# Reshaping a nanobody interface with a RelE/ParE family toxin

The target was a type II toxin-antitoxin system RelE/ParE family toxin from an unclassified Bifidobacterium, possibly one domain of it: MKAKNRSGSYKVEILPSALRDVEQIVTYIAKSLENRSAALRYADNFYTTFEDLAQLPYSRPLYGAPGTLIHEYRRESVGNYEIFYWIEEAPRQVTVARVIYARRDISKQLK

The starting binder was a 113-residue nanobody (VHH): QVQLQESGGGLVQAGGSLRLSCAASGNISDLFRMGWYRQAPGKEREFVAAILIFGFTDYADSVKGRFTISRDNAKNTVYLQMNSLKPEDTAVYYCASGPRSYWGQGTQVTVSS

The site lay mainly on the target's helices, between V22 and E51. The binder's CDR2 covered target V22, E23, V26, A30, R36, L40 and A43, while CDR1 and CDR3 faced the stretch from A43 to E51. Numbering runs sequentially along each chain, without an antibody scheme.

All structures and binding effects described here were computed, not measured. Each mutant was compared with the parent sequence, meaning the best design up to that point.

## CDR1 and the acidic residues D44 and E51

The double mutant R33G/R100G was predicted to bind far more weakly than the parent sequence. Binder R33 in CDR1 had formed a salt bridge with target D44, while R100 in CDR3 only grazed E51. The mutant could not be placed reliably on the target. Losing the salt bridge was a plausible cause, though both arginines went together.

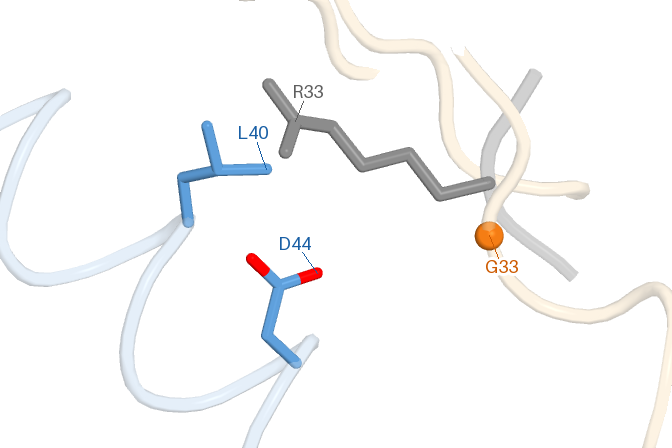
R33G beside target L40 and D44, with the old side chain gray, the new one orange and target residues blue. The close-ups each come from a single predicted structure, whose polar contacts are dashed; only those that persist from model to model count as bonds in the text.

The S29F/R33K mutant, set against the parent sequence, was a stronger binder in the model. Binder S29 had hydrogen-bonded to target E51, whereas F29 reached V12, I14, Y47 and F50 while still touching E51. K33 preserved the salt bridge with D44. Burying a ring in this hydrophobic patch probably helped, although neither substitution was tested alone. Both entered the parent sequence, in which R100 now formed a salt bridge with E51.

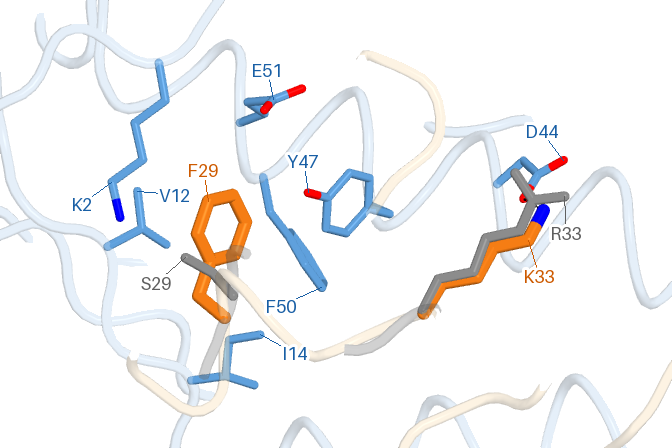
S29F and R33K near target V12, I14, D44, Y47, F50 and E51, with the old binder laid onto the new pose.

## CDR2 against the helices

The predicted binding of F54P fell far below that of the parent sequence. Binder F54 had rested against target V22, E23 and V26, and the mutant had no dependable pose. Proline removes the broad ring and restricts the backbone, either of which could have unsettled CDR2.

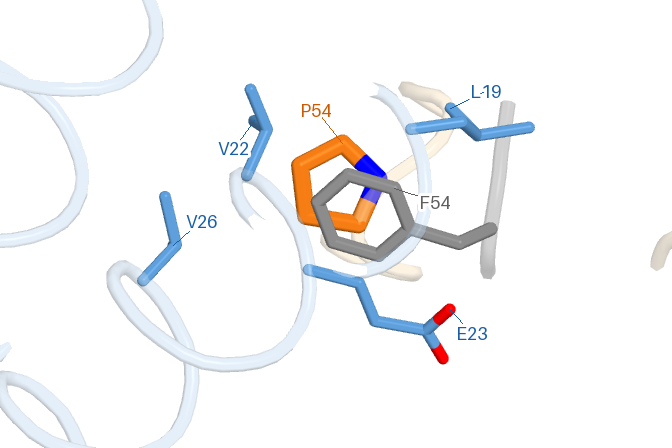
F54P beside target L19, V22, E23 and V26.

Relative to the parent sequence, L52V made the nanobody a poorer predicted binder. Binder L52 had sat against target A43, which valine hardly reached, and the R100 salt bridge with E51 also disappeared. Alanine projects little from a helix, so the binder probably needed leucine's reach to close the gap.

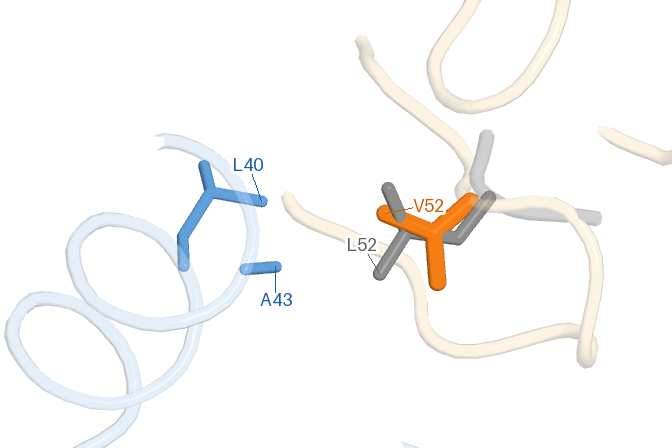
L52V beside target L40 and A43.

Together, F56Y and R100Q sharply lowered predicted binding. Binder F56 had nestled among target V26, A30, R36 and L40, and R100 had paired with E51. No credible complex emerged. A hydroxyl can be costly in a largely nonpolar pocket, but its effect could not be separated from the lost charge.

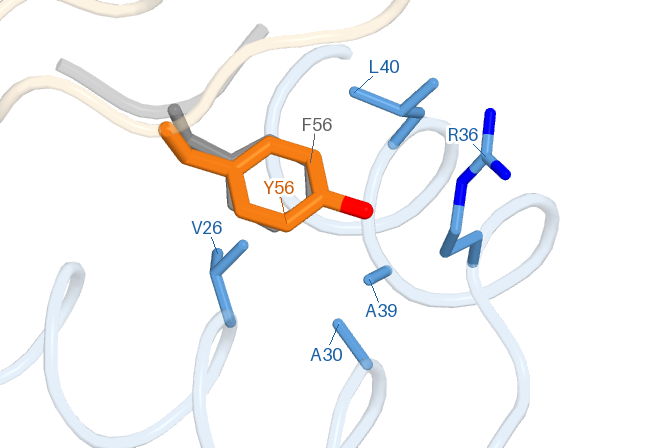
F56Y among target V26, A30, R36, A39 and L40.

Modelled in the complex, F56G/R100V also appeared to be a far weaker binder. Glycine left nothing to fill the F56 pocket, and valine could not pair with target E51. The pose was again uncertain and the blame could not be divided, so the parent sequence kept both original residues.

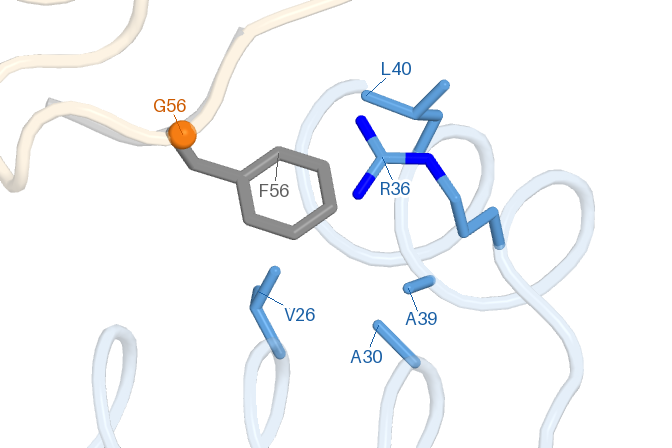
F56G near target V26, A30, R36, A39 and L40, with the mutant laid onto the earlier design's pose.

## CDR3 and the edge of CDR1

P99L was computed to be strongly beneficial and was carried forward. Binder P99 in CDR3 had touched target D44 and Y47. L99 lay against Y47, and the R100 salt bridge with E51 was lost, so the contacts alone did not explain the gain. Leucine may have fitted the tyrosine ring better, or removing proline may have let the loop relax.

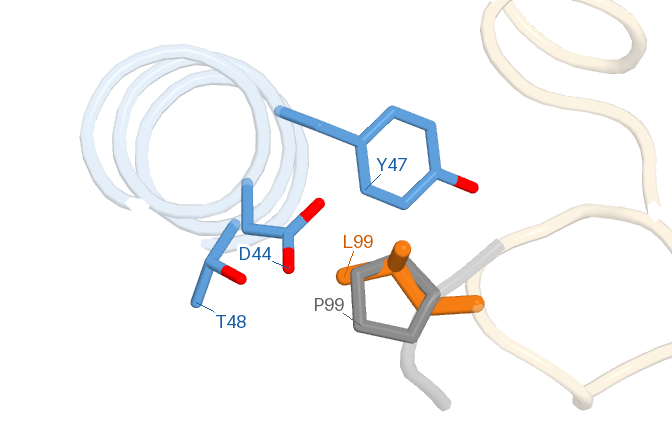
P99L beside target D44, Y47 and T48.

Against this new parent sequence, I28S/R100G was a stronger predicted binder, and both substitutions were kept. Binder I28 had leaned on target L19, while S28 only brushed I14 and L19. Position 100 made no lasting contact before or after. Meanwhile, binder N27 gained a hydrogen bond to E13 on the target's strand. A smaller neighbor may have let N27 approach, but neither substitution could be credited alone.

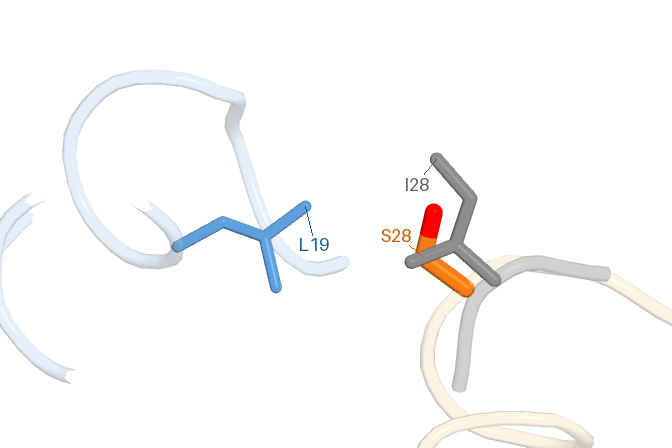
I28S beside target L19.

The computed binding of D30Y/G98W fell short of the parent sequence. Binder D30 had lacked a stable contact, and Y30 both touched and hydrogen-bonded to target E51. W98, however, lost glycine's faint contact with Y47. Binder N27 also lost its hydrogen bonds to E13 and the V12 backbone, and F32 left L19. The added bulk may have shifted CDR1, costing more than the new bond supplied.

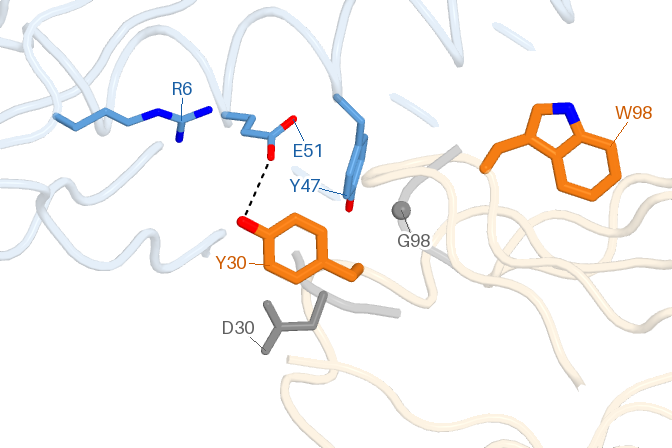
D30Y and G98W near target R6, Y47 and E51.

## The aromatic contacts and their neighbors

F56A made the nanobody a much poorer predicted binder. Where phenylalanine had spanned target V26, A30, R36 and L40, alanine managed only a glancing contact with L40. Binder L99 also lost a contact with D44 that it had in the current parent sequence. This single substitution showed that F56 mattered in itself, probably by filling the pocket between the helices.

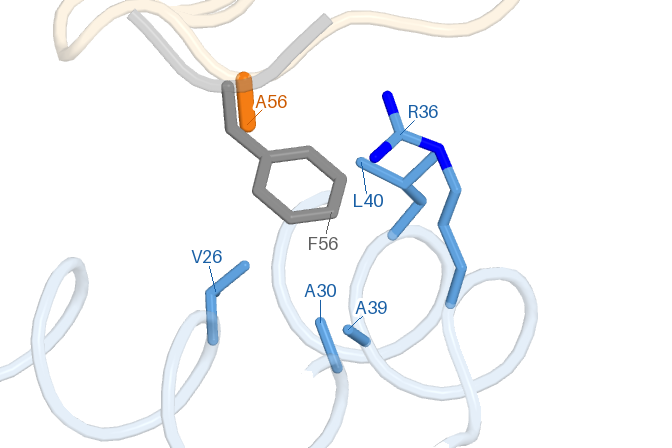
F56A among target V26, A30, R36, A39 and L40.

The pair F32E and F54Y greatly reduced predicted binding. Binder F32 had lain against target L19, V22, A43 and Y47, with F54 nearby on V22, E23 and V26. The mutant found no trustworthy pose. Putting a charge on the hydrophobic surface under F32 seemed the harsher change, but the tyrosine was not tested separately.

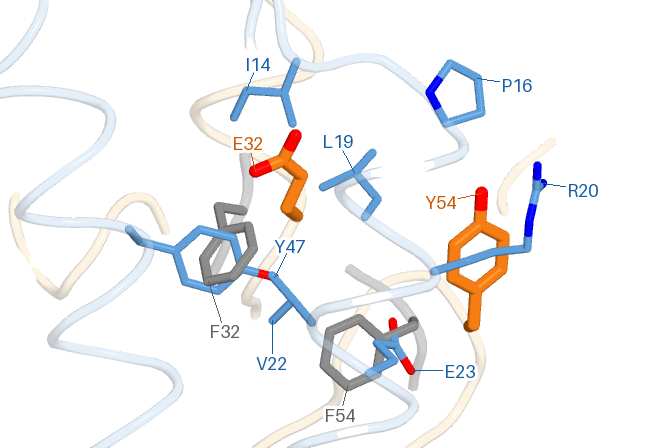
F32E and F54Y near target I14, L19, V22, E23 and Y47.

In its modelled complex, F29S/D30S looked like a weaker binder. Restoring serine at binder position 29 kept the contact with target V12 and recovered the E51 hydrogen bond, but gave up I14, Y47 and F50. S30 only skimmed Y47 and E51, and N27 lost its bonds to the strand. This suggested that hydrophobic coverage was worth more here than a bond to E51, though position 30 had changed too.

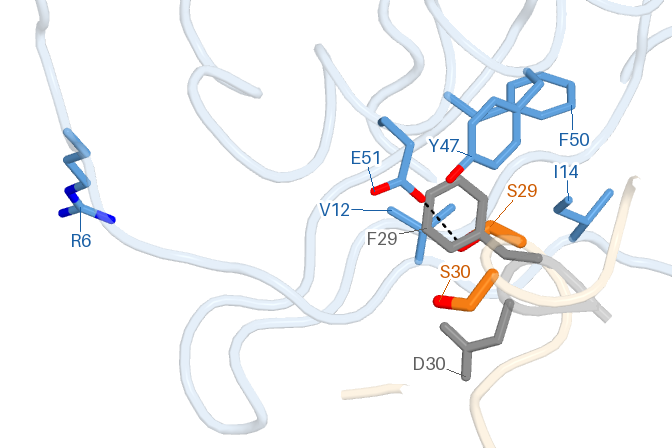
F29S and D30S near target V12, I14, Y47, F50 and E51.

The prediction for F29I/L52I was strongly detrimental. Binder I29 retained target V12, Y47 and F50 but missed I14 and E51, while I52, like valine earlier, scarcely met A43. N27 lost its strand bonds, F32 left V22, and binder D30 came close to the similarly charged E51. Both substitutions stayed hydrophobic, which pointed to shape: isoleucine branches near the backbone and may have mimicked neither a flat ring nor leucine.

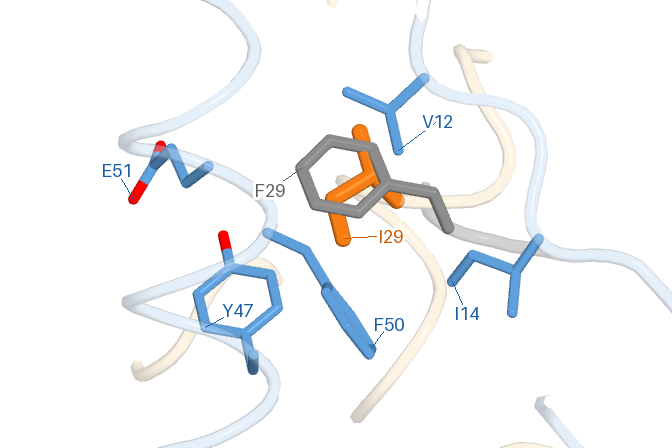
F29I among target V12, I14, Y47, F50 and E51.

## Around D44 and Y47

K33G, set against the parent sequence, was a far weaker binder in the model. Glycine abolished the salt bridge with target D44, and neighboring binder F32 lost A43. Since arginine and lysine had both formed this bridge, and both glycine mutants fared badly, a long, positively charged side chain appeared important here.

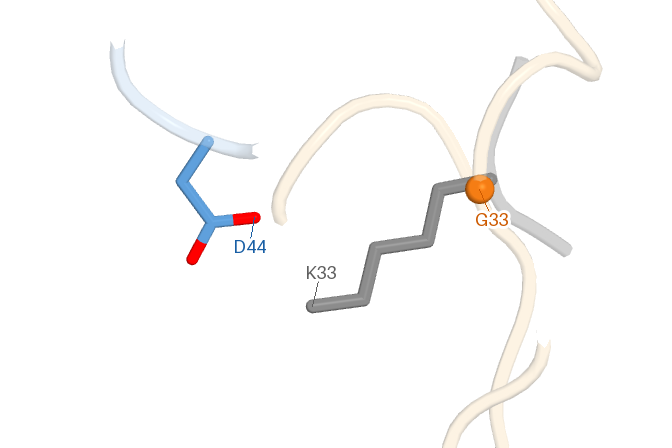
K33G opposite target D44.

The predicted binding of D30E matched that of the parent sequence. Neither acid at this CDR1 position held a persistent contact with the target, so the extra methylene apparently had little to change. D30 was retained.

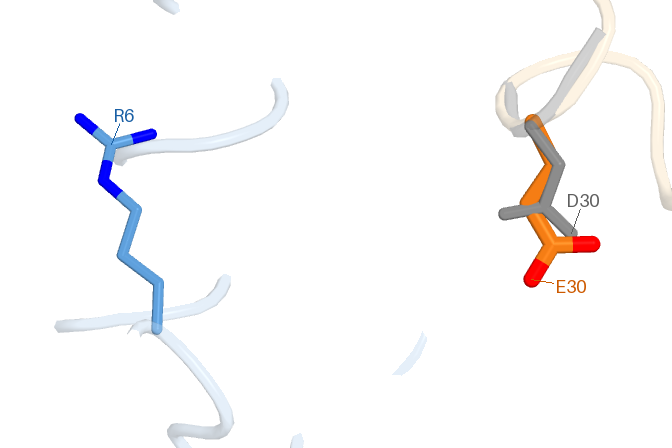
D30E near target R6.

G98A likewise left the nanobody an equivalent predicted binder. Glycine and alanine at this CDR3 position both lightly touched target Y47. There seemed to be room for a methyl group but no reward for it, and G98 stayed.

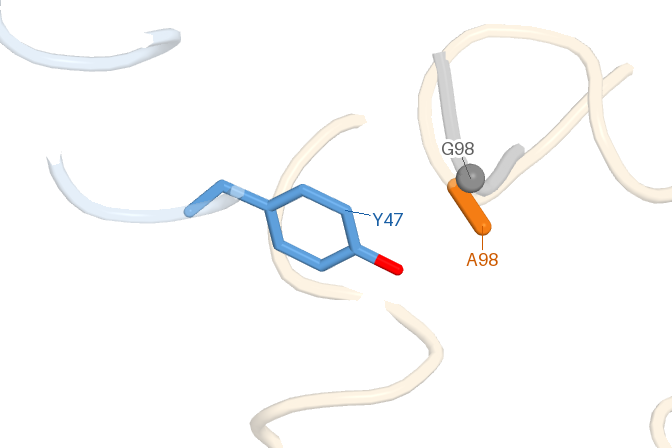
G98A beside target Y47.

## Position 29 and the target's strand

Combining F29W with D58Q lowered predicted binding steeply. Binder W29 kept target I14, Y47, F50 and E51 and added a hydrogen bond to E51, but lost V12, while N27 again lost its strand bonds. In CDR2, Q58 touched L40 just as aspartate had. The visible disruption centered on CDR1, although removing an acid near target R36, its salt-bridge partner in the starting design, may also have cost something.

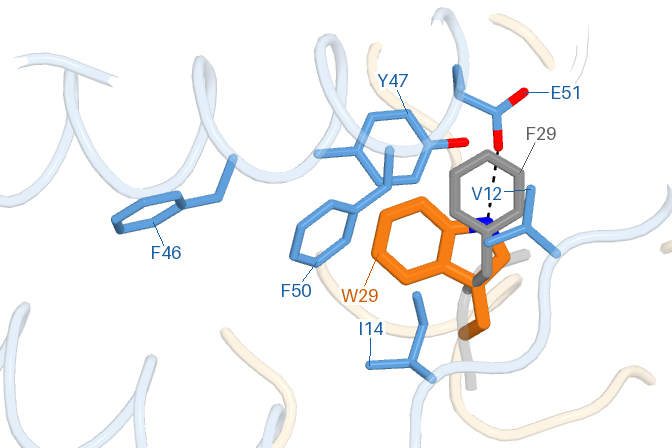
F29W among target V12, I14, Y47, F50 and E51.

S28M/F29W, modelled with the target, appeared to bind more weakly than the parent sequence. Binder M28 brushed target I14 and L19 no more firmly than serine. W29 again bonded to E51 and lost V12, the N27 bonds disappeared, and D30 approached the like charge of E51. Serine, isoleucine and tryptophan at position 29 had all coincided with loss of the N27 bonds, suggesting that phenylalanine best seated this loop, though each came with another substitution.

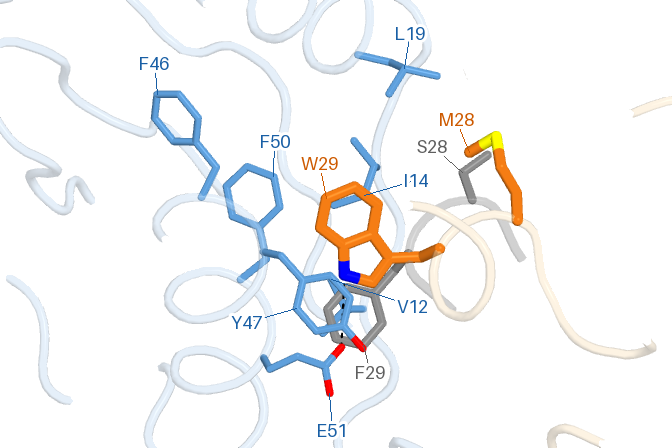
S28M and F29W near target V12, I14, L19, Y47, F50 and E51.

## What the target wanted from a binder

The best design carried I28S, S29F, R33K, P99L and R100G. Its modelled interface was confident, and it was predicted to bind far better than the starting nanobody.

Its sequence was: QVQLQESGGGLVQAGGSLRLSCAASGNSFDLFKMGWYRQAPGKEREFVAAILIFGFTDYADSVKGRFTISRDNAKNTVYLQMNSLKPEDTAVYYCASGLGSYWGQGTQVTVSS

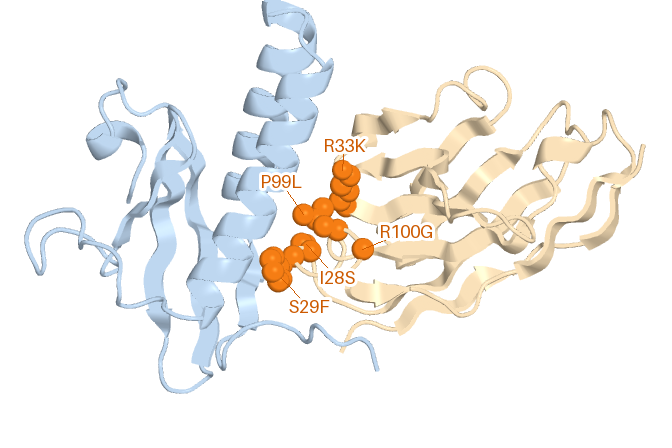
The final complex, with the target pale blue, the binder pale orange and side chains that differ from the start as orange spheres.

The predictions favored a broad hydrophobic surface built on binder phenylalanines: F29 against target V12, I14, Y47 and F50; F32 against L19, V22, A43 and Y47; F54 against V22, E23 and V26; and F56 among V26, A30, R36 and L40. Single substitutions supported F54 and F56, while the evidence for F29 and F32 came from double mutants. Leucine suited position 52, opposite A43, and position 99, against Y47.

The favored polar anchor was a long, basic side chain at binder position 33, paired with target D44. N27 bonded to E13 and the V12 backbone, and the T57 backbone bonded to R36. Small residues sufficed at positions 28, 98 and 100, and either acid served at 30.

The predictions argued against shrinking the aromatic anchors, putting proline at 54, using valine or isoleucine at 52, or removing the charge at 33. They also discouraged gaining a hydrogen bond to E51 at the expense of CDR1's fit against the target's strand.